# Designing a binder against an archaeal phosphoribosyltransferase domain

The target is a phosphoribosyltransferase domain-containing protein from Archaea, possibly one domain of a longer chain. Enzymes of this family typically handle phosphoribosyl groups in nucleotide metabolism.

Target sequence: MIHLKNEYSVGNSSKFMSEYVSEKIKHNLDILPFKNFFGENVDLVPVPKSSLMKKGSLWVPEKIAKALSNQGLGNFYPCLERVQSVSKSSYSKSSERPKAIDHFNTIKFVPQIHQPNEIILVDDVITRGSTIMGCANVLRKQFPNISIKGFAVLRTISNPDDFNVIGESCVGNITLRTNGETQRTP

The site combines exposed strand edges with greasy and charged patches. One stretch runs from Ile148 to Ile157 and another from Cys170 to Arg177. Nearby lie an aromatic cluster (Phe34, Phe37, Phe38, Phe151), a helical patch around Phe104 and Lys141, and a basic area at Lys49 and Arg97.

The binder is an 88-residue miniprotein. Its strand 1 and strand 2 pair with the target's strands, while helix 1 and helix 3 cover the flanks.

Starting design: DDDDDDESEDELLKEMQRLAPTVPFYSTVYITEDIINKLMRKVAKPIFGVDDDFDFDIDDDSEDMDDLRELFLEAFFSYLKDSGYTFR

Backbone model:
């Protein structure tokens, strides 16, 4: 079934989603609430997949980070690797969705040639922000004093009455609560 | 033991609270679960033969769902493109 999916591209699109989104961000940057967060001094770090990657595996955050870099919105900086499936974390409870600690414990920093300046973690979808929080803590351990932010193309919402339009961009925060859950606002 | 694991988990949570308890983030588009489910049934049905009540979890990180998530994202952004989507 997954093998057959490799034969199905989004045939109606002349351009991958990652390229389309990156071009739209670039062309509309001046009106976006995050216009100052991207730039040539920013290092774009794709979040790892939840499972161990094999060569040639689909890795959507990597595609997004590369497309942003090709638009001049940062430097591609793949310094994170999943070294154990997040579902097999020693702190994972089988009946619960992975928490930030599970990501923190299963992702390692991979040294790069140059030192980063400002880090933007890149993901495709954010719900409660556990993946970005875990990655941010791995990177903070390595880089105590640099800026670390998260970017996701999509964010989910539970109540559509809180929002007016599907295309509304946001700037917000992910907070690690004392019980280990993450909360995204908005 | 489980007690040792619980103490080690508490120690790691305290470390994370010290390292990065808040992370600023930004995003371009939001979506509801209803729209996700409608699009996934449209995409998944011709490929996997799922029924009308198929319940897609976009956070499902199983290997089988990674490729379906990618198909969803491409279909959704194709829809946004055709609708004249504008970042704001």
């Amino acid at each position: 079934m997954i093998h057959l999916k490799n034969e199905y591209s989004v045939g109606n699109s002349s351009k991958f989603m990652s390229e389309y989104v990156s071009e739209k961000i670039k062309h509309n940057l001046d009106i976006l609430p995050f216009k100052n967060f991207f730039g040539e001094n920013v290092d774009l770090v794709p979040v790892p997949k939840s499972s161990l990657m094999k060569k040639g595996s689909l890795w959507v955050p990597e595609k997004i980070a590369k497309a942003l870099s090709n638009q001049g919105l940062g430097n591609f900086y793949p310094c994170l690797e999943r070294v154990q499936s997040v579902s097999k974390s020693s702190y994972s409870k089988s009946s619960e969705r992975p928490k930030a600690i599970d990501h923190f414990n299963t992702i390692k920093f991979v040294p790069q040639i140059h030192q980063p300046n400002e880090i933007i973690l890149v993901d495709d979808v954010i719900t409660r922000g556990s993946t970005i929080m875990g990655c941010a803590n791995v990177l903070r351990k390595q880089f105590p004093n640099i800026s670390i932010k998260g970017f996701a193309v999509l964010r989910t919402i539970s109540n559509p009455d809180d929002f007016n339009v599907i295309g509304e961009s946001c700037v917000g925060n992910i907070t690690l609560r004392t019980n280990g859950e993450t909360q995204r606002t908005p | 033991d489980d007690d040792d694991d619980d103490e080690s988990e508490d120690e790691l949570l305290k470390e994370m609270q010290r390292l990065a308890p808040t992370v600023p983030f930004y995003s371009t588009v939001y979506i509801t679960e209803d729209i996700i489910n409608k699009l996934m049934r449209k995409v998944a049905k011709p490929i996997f033969g799922v029924d009308d009540d198929f319940d897609f979890d976009i956070d499902d990180d199983s290997e089988d769902m990674d490729d379906l998530r990618e198909l969803f994202l491409e279909a959704f952004f194709s829809y946004l493109k055709d609708s004249g989507y504008t970042f704001r």

The structures are computed models, and each verdict on binding is a prediction based on how the modelled interface scored, not a measurement. Each variant is compared with the parent, meaning the best design so far.

## Leucine in place of Asp4

This substitution sat in the loop before helix 1 of the starting design. With leucine there, the binder was predicted to hold the target about as tightly as the parent did, so the parent stayed.

Asp4 had no lasting contact with the target. Leu4 reached the target's Ser90, but a greasy side chain probably gains little from a small polar one.

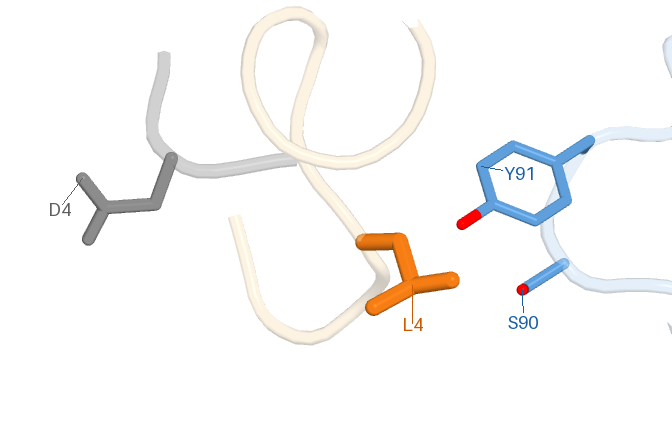
Leucine in place of Asp4, near the target's Ser90 and Tyr91, with the old side chain in gray, the new one in orange and target residues in blue. Throughout, dashed lines are the polar contacts of just the one model drawn; only those that persist from model to model count as bonds in the text.

## Lysine in place of Ser27

So here's the deal with lysine at position 27, in strand 1: it was predicted to bind the target far worse, and was dropped.

Ser27's side chain had hydrogen-bonded to the backbone of the target's Ala152, and that bond disappeared. The strand pairing with Cys170 survived. Lys27 sat close to the target's Arg155 and Arg184, so repulsion between positive charges is a likely reason for the drop.

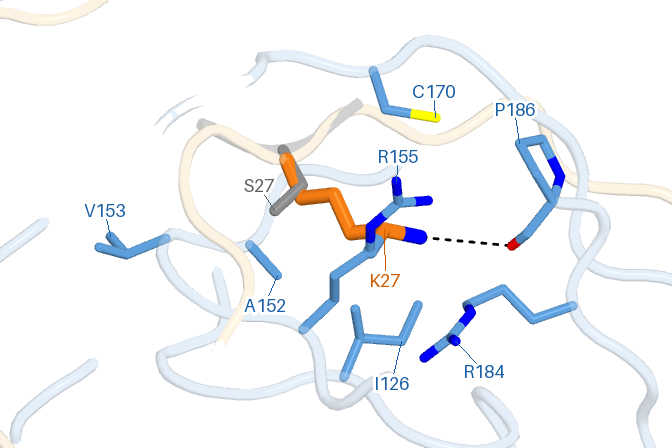
Lysine in place of Ser27, beside the target's Ala152, Arg155, Cys170 and Arg184.

## Phenylalanine in place of Glu15, tyrosine in place of Leu19, phenylalanine in place of Val29

The first two substitutions were in helix 1, the third in strand 2. The annotation for the trio would read: probably a worse binder than the parent, on this prediction. None was kept.

Phe15 still touched the target's Phe104 and Lys141 but lost Glu15's salt bridge to Lys141. Tyr19 kept Arg140 and gave up Phe104 and Lys141. Phe29 gained contact with Val153 and Gly167. The losses in helix 1 may have outweighed that gain, though the edits were never separated.

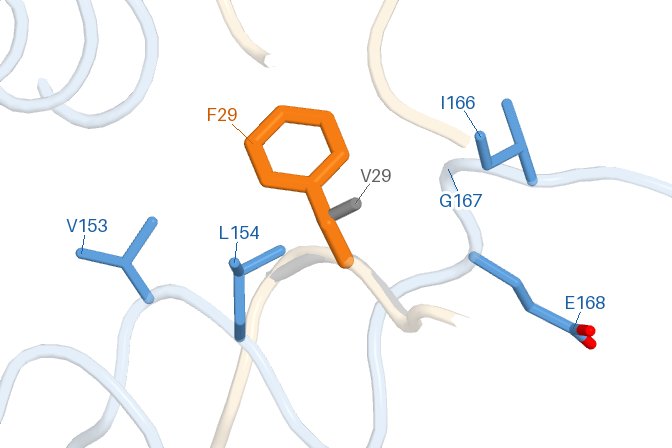
Phenylalanine in place of Val29, near the target's Val153, Leu154 and Gly167.

## Serine in place of Leu19, tyrosine in place of Ser27, tryptophan in place of Phe48

Together, these changes in helix 1, strand 1 and helix 2 produced looser predicted binding than the parent's, and the parent stood.

Ser19 was too small to keep Leu19's packing on the target's Phe104 and Lys141. Tyr27 hydrogen-bonded to Arg155 but no longer to the backbone of Ala152. Trp48 made only a faint contact with Met1. The shrunken greasy contact at position 19 is one plausible cause among several.

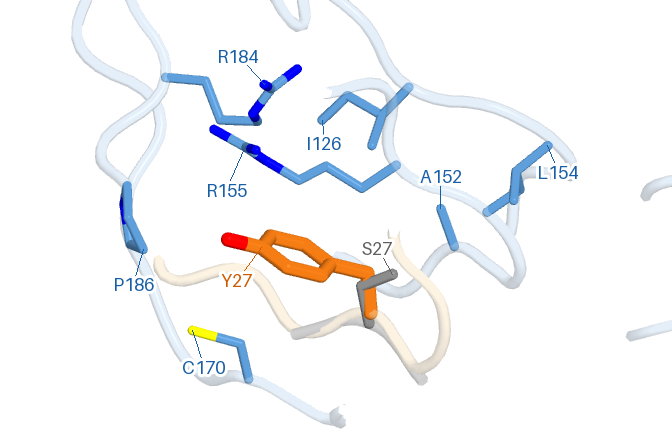
Tyrosine in place of Ser27, near the target's Ala152, Arg155 and Cys170.

## Tyrosine in place of Phe25, phenylalanine in place of Tyr26, leucine in place of Glu74

The first two changes were neighbors in strand 1, the third in helix 3. On this prediction, the trio would make binding plainly stronger, and all three substitutions were carried into a new parent.

Tyr25 kept Phe25's packing, including Ile126 and Cys170, and added hydrogen bonds to the target's Arg184 and the backbone of Pro186. Phe26 kept every contact of Tyr26 in the aromatic cluster. Leu74 exchanged contacts with Phe16 and Met17 for Tyr8 and Val10. The new polar contacts of Tyr25 probably helped, but the credit belongs to the group.

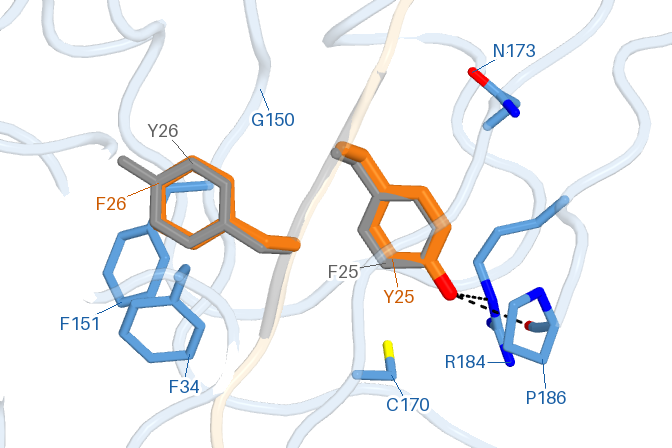
Tyrosine in place of Phe25 and phenylalanine in place of Tyr26, among the target's Phe34, Phe151, Cys170, Arg184 and Pro186.

## Phenylalanine in place of Ala20

Ala20 sits in the loop between helix 1 and strand 1. Relative to the new parent, phenylalanine here made the predicted interaction neither stronger nor weaker, and it was not adopted.

Phe20 kept the backbone hydrogen bond to the target's Asn137 and the packing on Arg140, then added Ala136 and Ile148. Meanwhile, the binder's Leu19 lost Phe104 and its Val23 lost Lys149. Those shifts may have cancelled the gain.

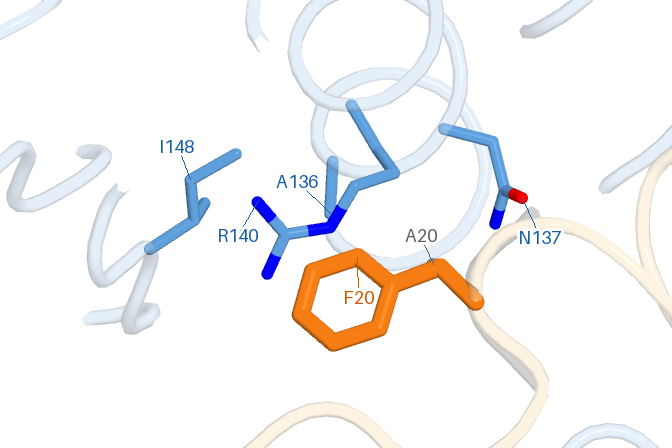
Phenylalanine in place of Ala20, near the target's Ala136, Asn137, Arg140 and Ile148.

## Phenylalanine in place of Tyr30

With this change in strand 2, the binder was predicted to keep about the same grip on the target as the parent, which remained in place.

Tyr30's side chain had hydrogen-bonded to the backbone of the target's Val165, which phenylalanine cannot do. Phe30 still packed on Arg155 and Ile157 and picked up Val165 and Gly167. The added greasy contact may have made up for the lost polar one.

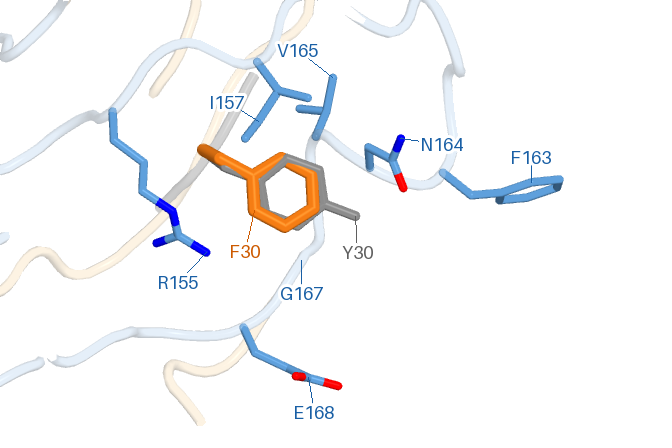
Phenylalanine in place of Tyr30, near the target's Arg155, Ile157, Val165 and Gly167.

## Threonine in place of Met16, asparagine in place of Leu19, glutamine in place of Asp59

So here's the deal with this set, two changes in helix 1 and one in a loop: it was predicted to bind the target worse, and the parent was kept.

Met16 had packed on the target's Ala100, Ile101, Phe104, Asn137 and Leu176; Thr16 kept only Asn137. Asn19 held nothing steadily. Gln59 still hydrogen-bonded to Arg97 but, being uncharged, lost the salt bridge. Losing so much greasy surface in helix 1 is a likely contributor.

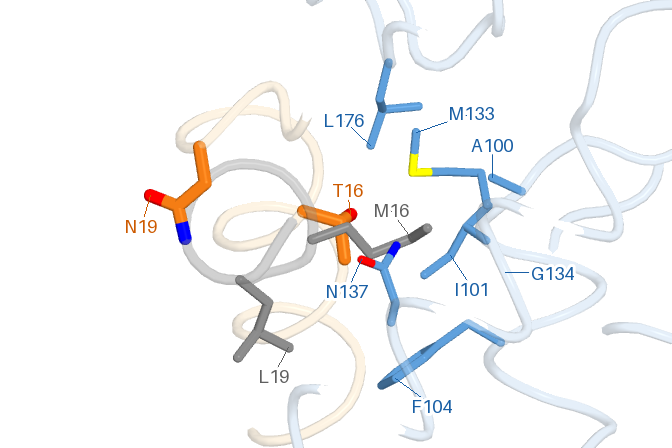
Threonine in place of Met16 and asparagine in place of Leu19, near the target's Ile101, Phe104, Asn137 and Leu176.

## Aspartate in place of Thr28

Thr28 lies in the turn between the binder's strands. The annotation for aspartate here: probably a neutral change, as predicted. The parent kept its threonine.

Asp28 formed a salt bridge with the target's Lys24, as opposite charges can. It lost Thr28's packing on Phe34 and its side-chain hydrogen bond to the backbone of Val153. Gain and loss seem to have roughly balanced.

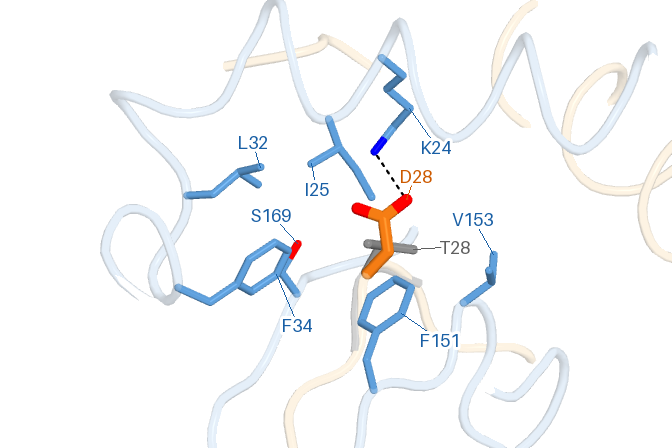
Aspartate in place of Thr28, near the target's Lys24, Phe34, Phe151 and Val153.

## Asparagine in place of Leu12, glutamine in place of Ala20, valine in place of Thr22

Spread over helix 1, the following loop and strand 1, these substitutions gave predicted binding equivalent to the parent's. None was carried forward.

Asn12 lost the target's Tyr91 and Phe104 but hydrogen-bonded to Asn105. Gln20 added a hydrogen bond to Arg140, and Val22 stayed packed on Asn173. New polar contacts may have offset the greasy ones lost at position 12.

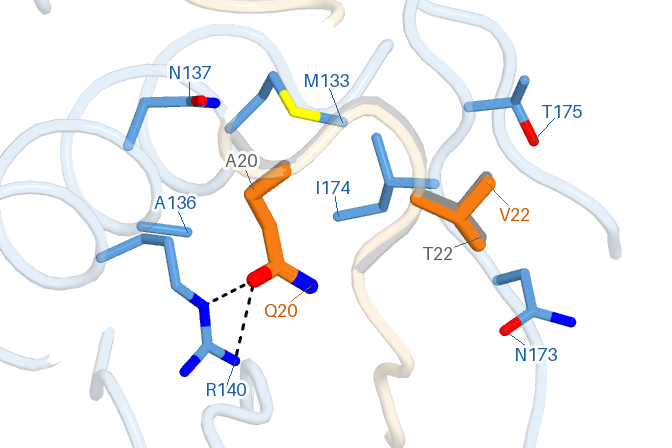
Glutamine in place of Ala20 and valine in place of Thr22, near the target's Asn137, Arg140 and Asn173.

## Phenylalanine in place of Tyr25, tyrosine in place of Phe26, phenylalanine in place of Leu71

The first two substitutions restored the starting residues in strand 1; the third was in helix 3. On this prediction, the set would make binding weaker, so the parent kept Tyr25, Phe26 and Leu71.

Phe25 lost the hydrogen bonds to the target's Arg184 and the backbone of Pro186. Tyr26 no longer touched Phe38, Ile120 or Phe151. Phe71 still reached Tyr8. This fits the earlier gain from the strand 1 pair, although position 71 changed too.

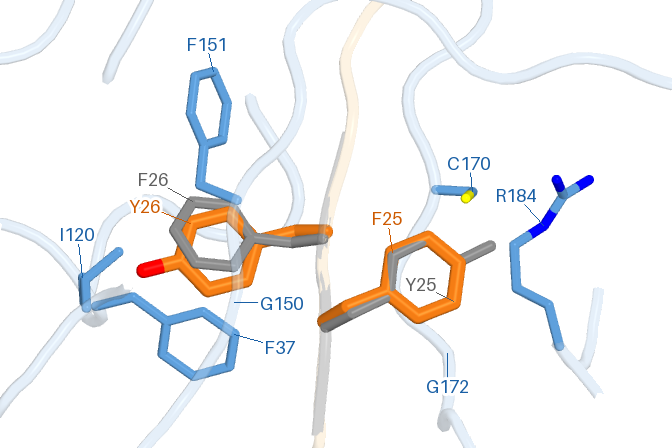
Phenylalanine in place of Tyr25 and tyrosine in place of Phe26, near the target's Phe37, Ile120, Phe151 and Arg184.

## Glutamate in place of Leu71, glutamine in place of Leu74, glutamate in place of Ser78

Relative to the parent, this helix 3 trio made the predicted interaction neither stronger nor weaker, and it was set aside.

Glu71 only grazed the target's Tyr8. Gln74 traded Tyr8 and Val10 for Met17, with a hydrogen bond to that residue's backbone. Glu78 gave up Ser78's hydrogen bond to the backbone of Gly11. The combination cannot show whether one change masked another.

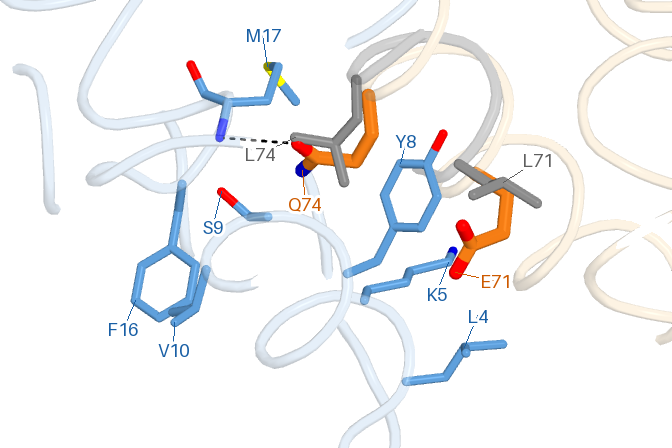
Glutamate in place of Leu71 and glutamine in place of Leu74, near the target's Tyr8, Val10 and Met17.

## Glutamate in place of Ser78

Here the helix 3 substitution was made alone. With Glu78, the binder was predicted to hold on to the target more tightly than the parent did, and it became part of the new parent.

The contacts don't explain why. Ser78's hydrogen bond to the backbone of Gly11 was lost, and Glu78 touched nothing steadily. Elsewhere, the binder's Asp61 shifted its contacts around the target's Lys49 and Ser50. Since Glu78 helped by itself, the changes at 71 and 74 may have hidden its benefit before.

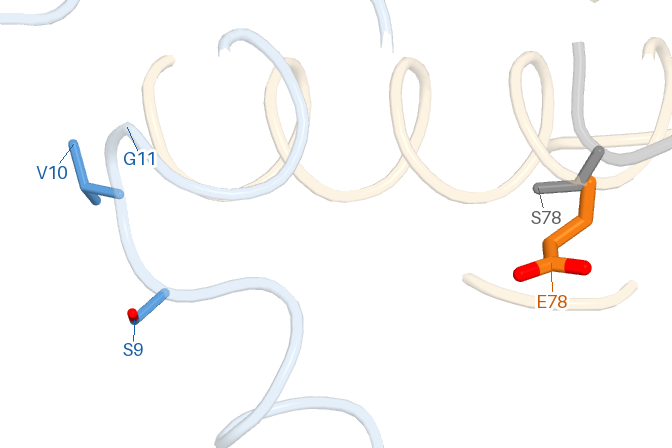
Glutamate in place of Ser78, near the target's Ser9, Val10 and Gly11.

## Phenylalanine in place of Ala20, glutamate in place of Pro24, aspartate in place of Glu70

So here's the deal with this trio, in a loop, strand 1 and helix 3: it was predicted to bind the target worse than the Glu78 parent, which stayed.

Phe20 again gained Ala136 and Ile148. Glu24 formed a salt bridge with the target's Lys149. Asp70, one carbon shorter than Glu70, lost hydrogen bonds to Ser13, Ser14 and the backbone of Gly11; it gained a salt bridge with Lys49 but sat near the like-charged Asp124. Since Phe20 alone had looked neutral, the loss at position 70 is a reasonable suspect, not a proven one.

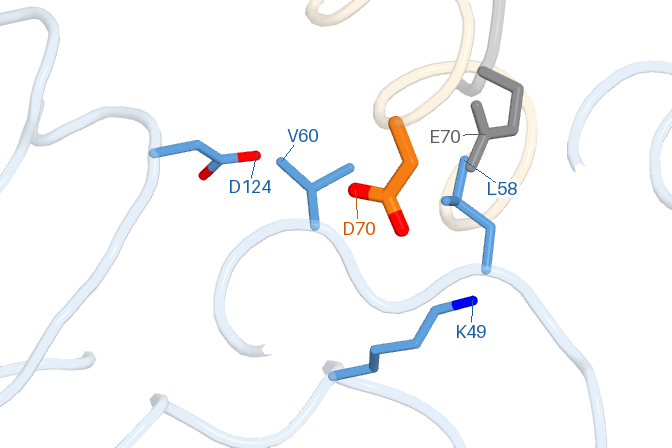
Aspartate in place of Glu70, near the target's Lys49, Leu58, Val60 and Asp124.

## Valine in place of Ser27, threonine in place of Ile31, aspartate in place of Glu70

These changes fell in strand 1, strand 2 and helix 3. The annotation: probably a much worse binder, by prediction. All three were dropped.

Val27 kept its strand pairing with Cys170 but could not replace Ser27's side-chain hydrogen bonds to the backbone of the target's Ala152, Val153 and Arg155. Thr31 exchanged Thr156 for Leu154, and Asp70 again lost its polar contacts with Ser13 and Ser14. The lost hydrogen bonds at 27 and 70 probably both mattered.

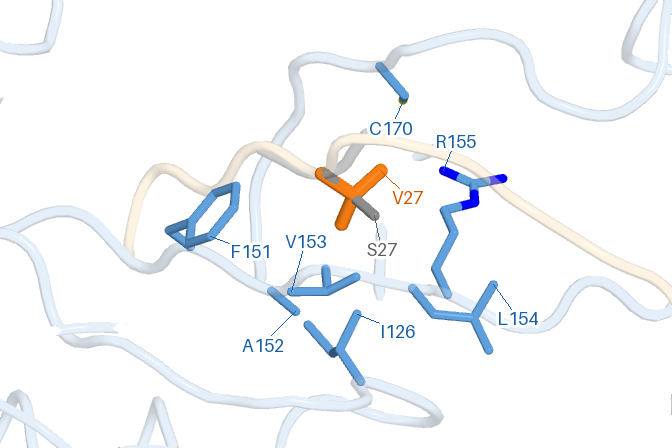
Valine in place of Ser27, near the target's Ala152, Val153, Arg155 and Cys170.

## Aspartate in place of Glu9, leucine in place of Ile58, alanine in place of Leu80

Compared with the parent, this set in helix 1, a loop and helix 3 produced looser predicted binding, and was not kept.

The shorter Asp9 kept the target's Ile101 but lost Tyr91, as did the binder's Leu12. Leu58 still packed on Val125, and Ala80 gave up only faint contacts. The weakened hold on Tyr91 may be part of the reason.

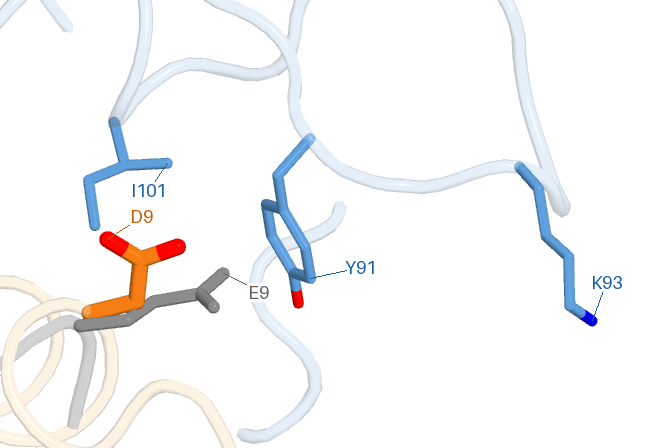
Aspartate in place of Glu9, near the target's Tyr91 and Ile101.

## Asparagine in place of Leu19, methionine in place of Ala20, tyrosine in place of Asp61

On this prediction, these changes in helix 1 and two loops would make binding weaker, so the parent was unchanged.

Asn19 again lost the target's Phe104 and Lys141. Met20 gained Ala136 and Ile148. Tyr61 packed on Ser50, Arg97 and Pro98 but lost Asp61's hydrogen bonds to Ser50 and its contact with Lys49. Losing an acid beside a basic patch probably hurt, as may the polar residue at 19.

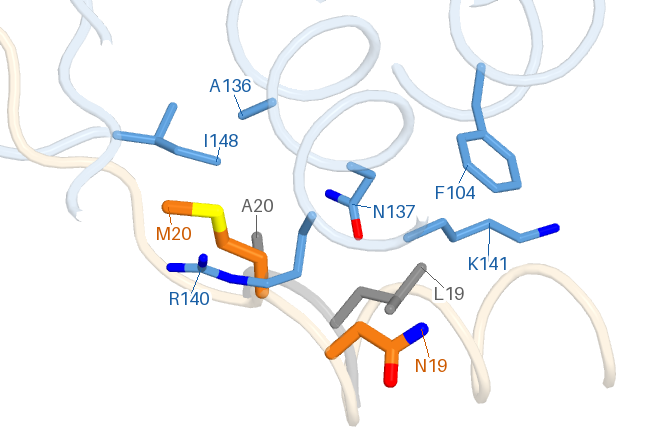
Asparagine in place of Leu19 and methionine in place of Ala20, near the target's Phe104, Ala136, Arg140 and Ile148.

## The best design

The overall best was the Glu78 parent. It differs from the start by Tyr25, Phe26, Leu74 and Glu78, and is predicted to bind far better than the starting design.

Final design: DDDDDDESEDELLKEMQRLAPTVPYFSTVYITEDIINKLMRKVAKPIFGVDDDFDFDIDDDSEDMDDLRELFLLAFFEYLKDSGYTFR

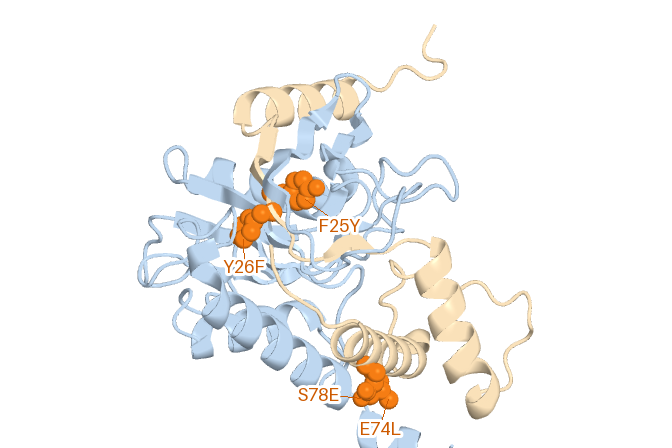
The whole final complex, with the target in pale blue, the binder in pale orange and the side chains that differ from the start as orange spheres.

## What this target wants from a binder

The predictions favor a strand 1 that pairs with the target and carries the right side chains. Position 27 wants a small hydroxyl residue: serine reached the target's backbone, while lysine alone was far worse, and tyrosine and valine appeared only in losing sets. At 25 and 26, tyrosine followed by phenylalanine was favored, giving polar contacts at Arg184 and Pro186 and a greasy face toward the aromatic cluster.

In helix 1, leucine at 19 looks best for Phe104 and Lys141; tyrosine, serine and asparagine each came in weaker combinations. Met16 and Glu15 also appear worth keeping, with less certainty.

Acids suit the basic area: Asp59 faces Arg97, and Asp61 lies by Lys49 and Ser50. Glutamate at 70 seems preferable to aspartate, which featured in two weaker sets. Glutamate at 78 was favored on its own, for reasons the contacts leave open.

Positions 20, 28 and 30 look more forgiving, since single changes there were predicted neutral. Above all, the predictions advise against positive charge near Arg155 and Arg184, and against trading helix 1's greasy contacts for small or polar side chains without compensation.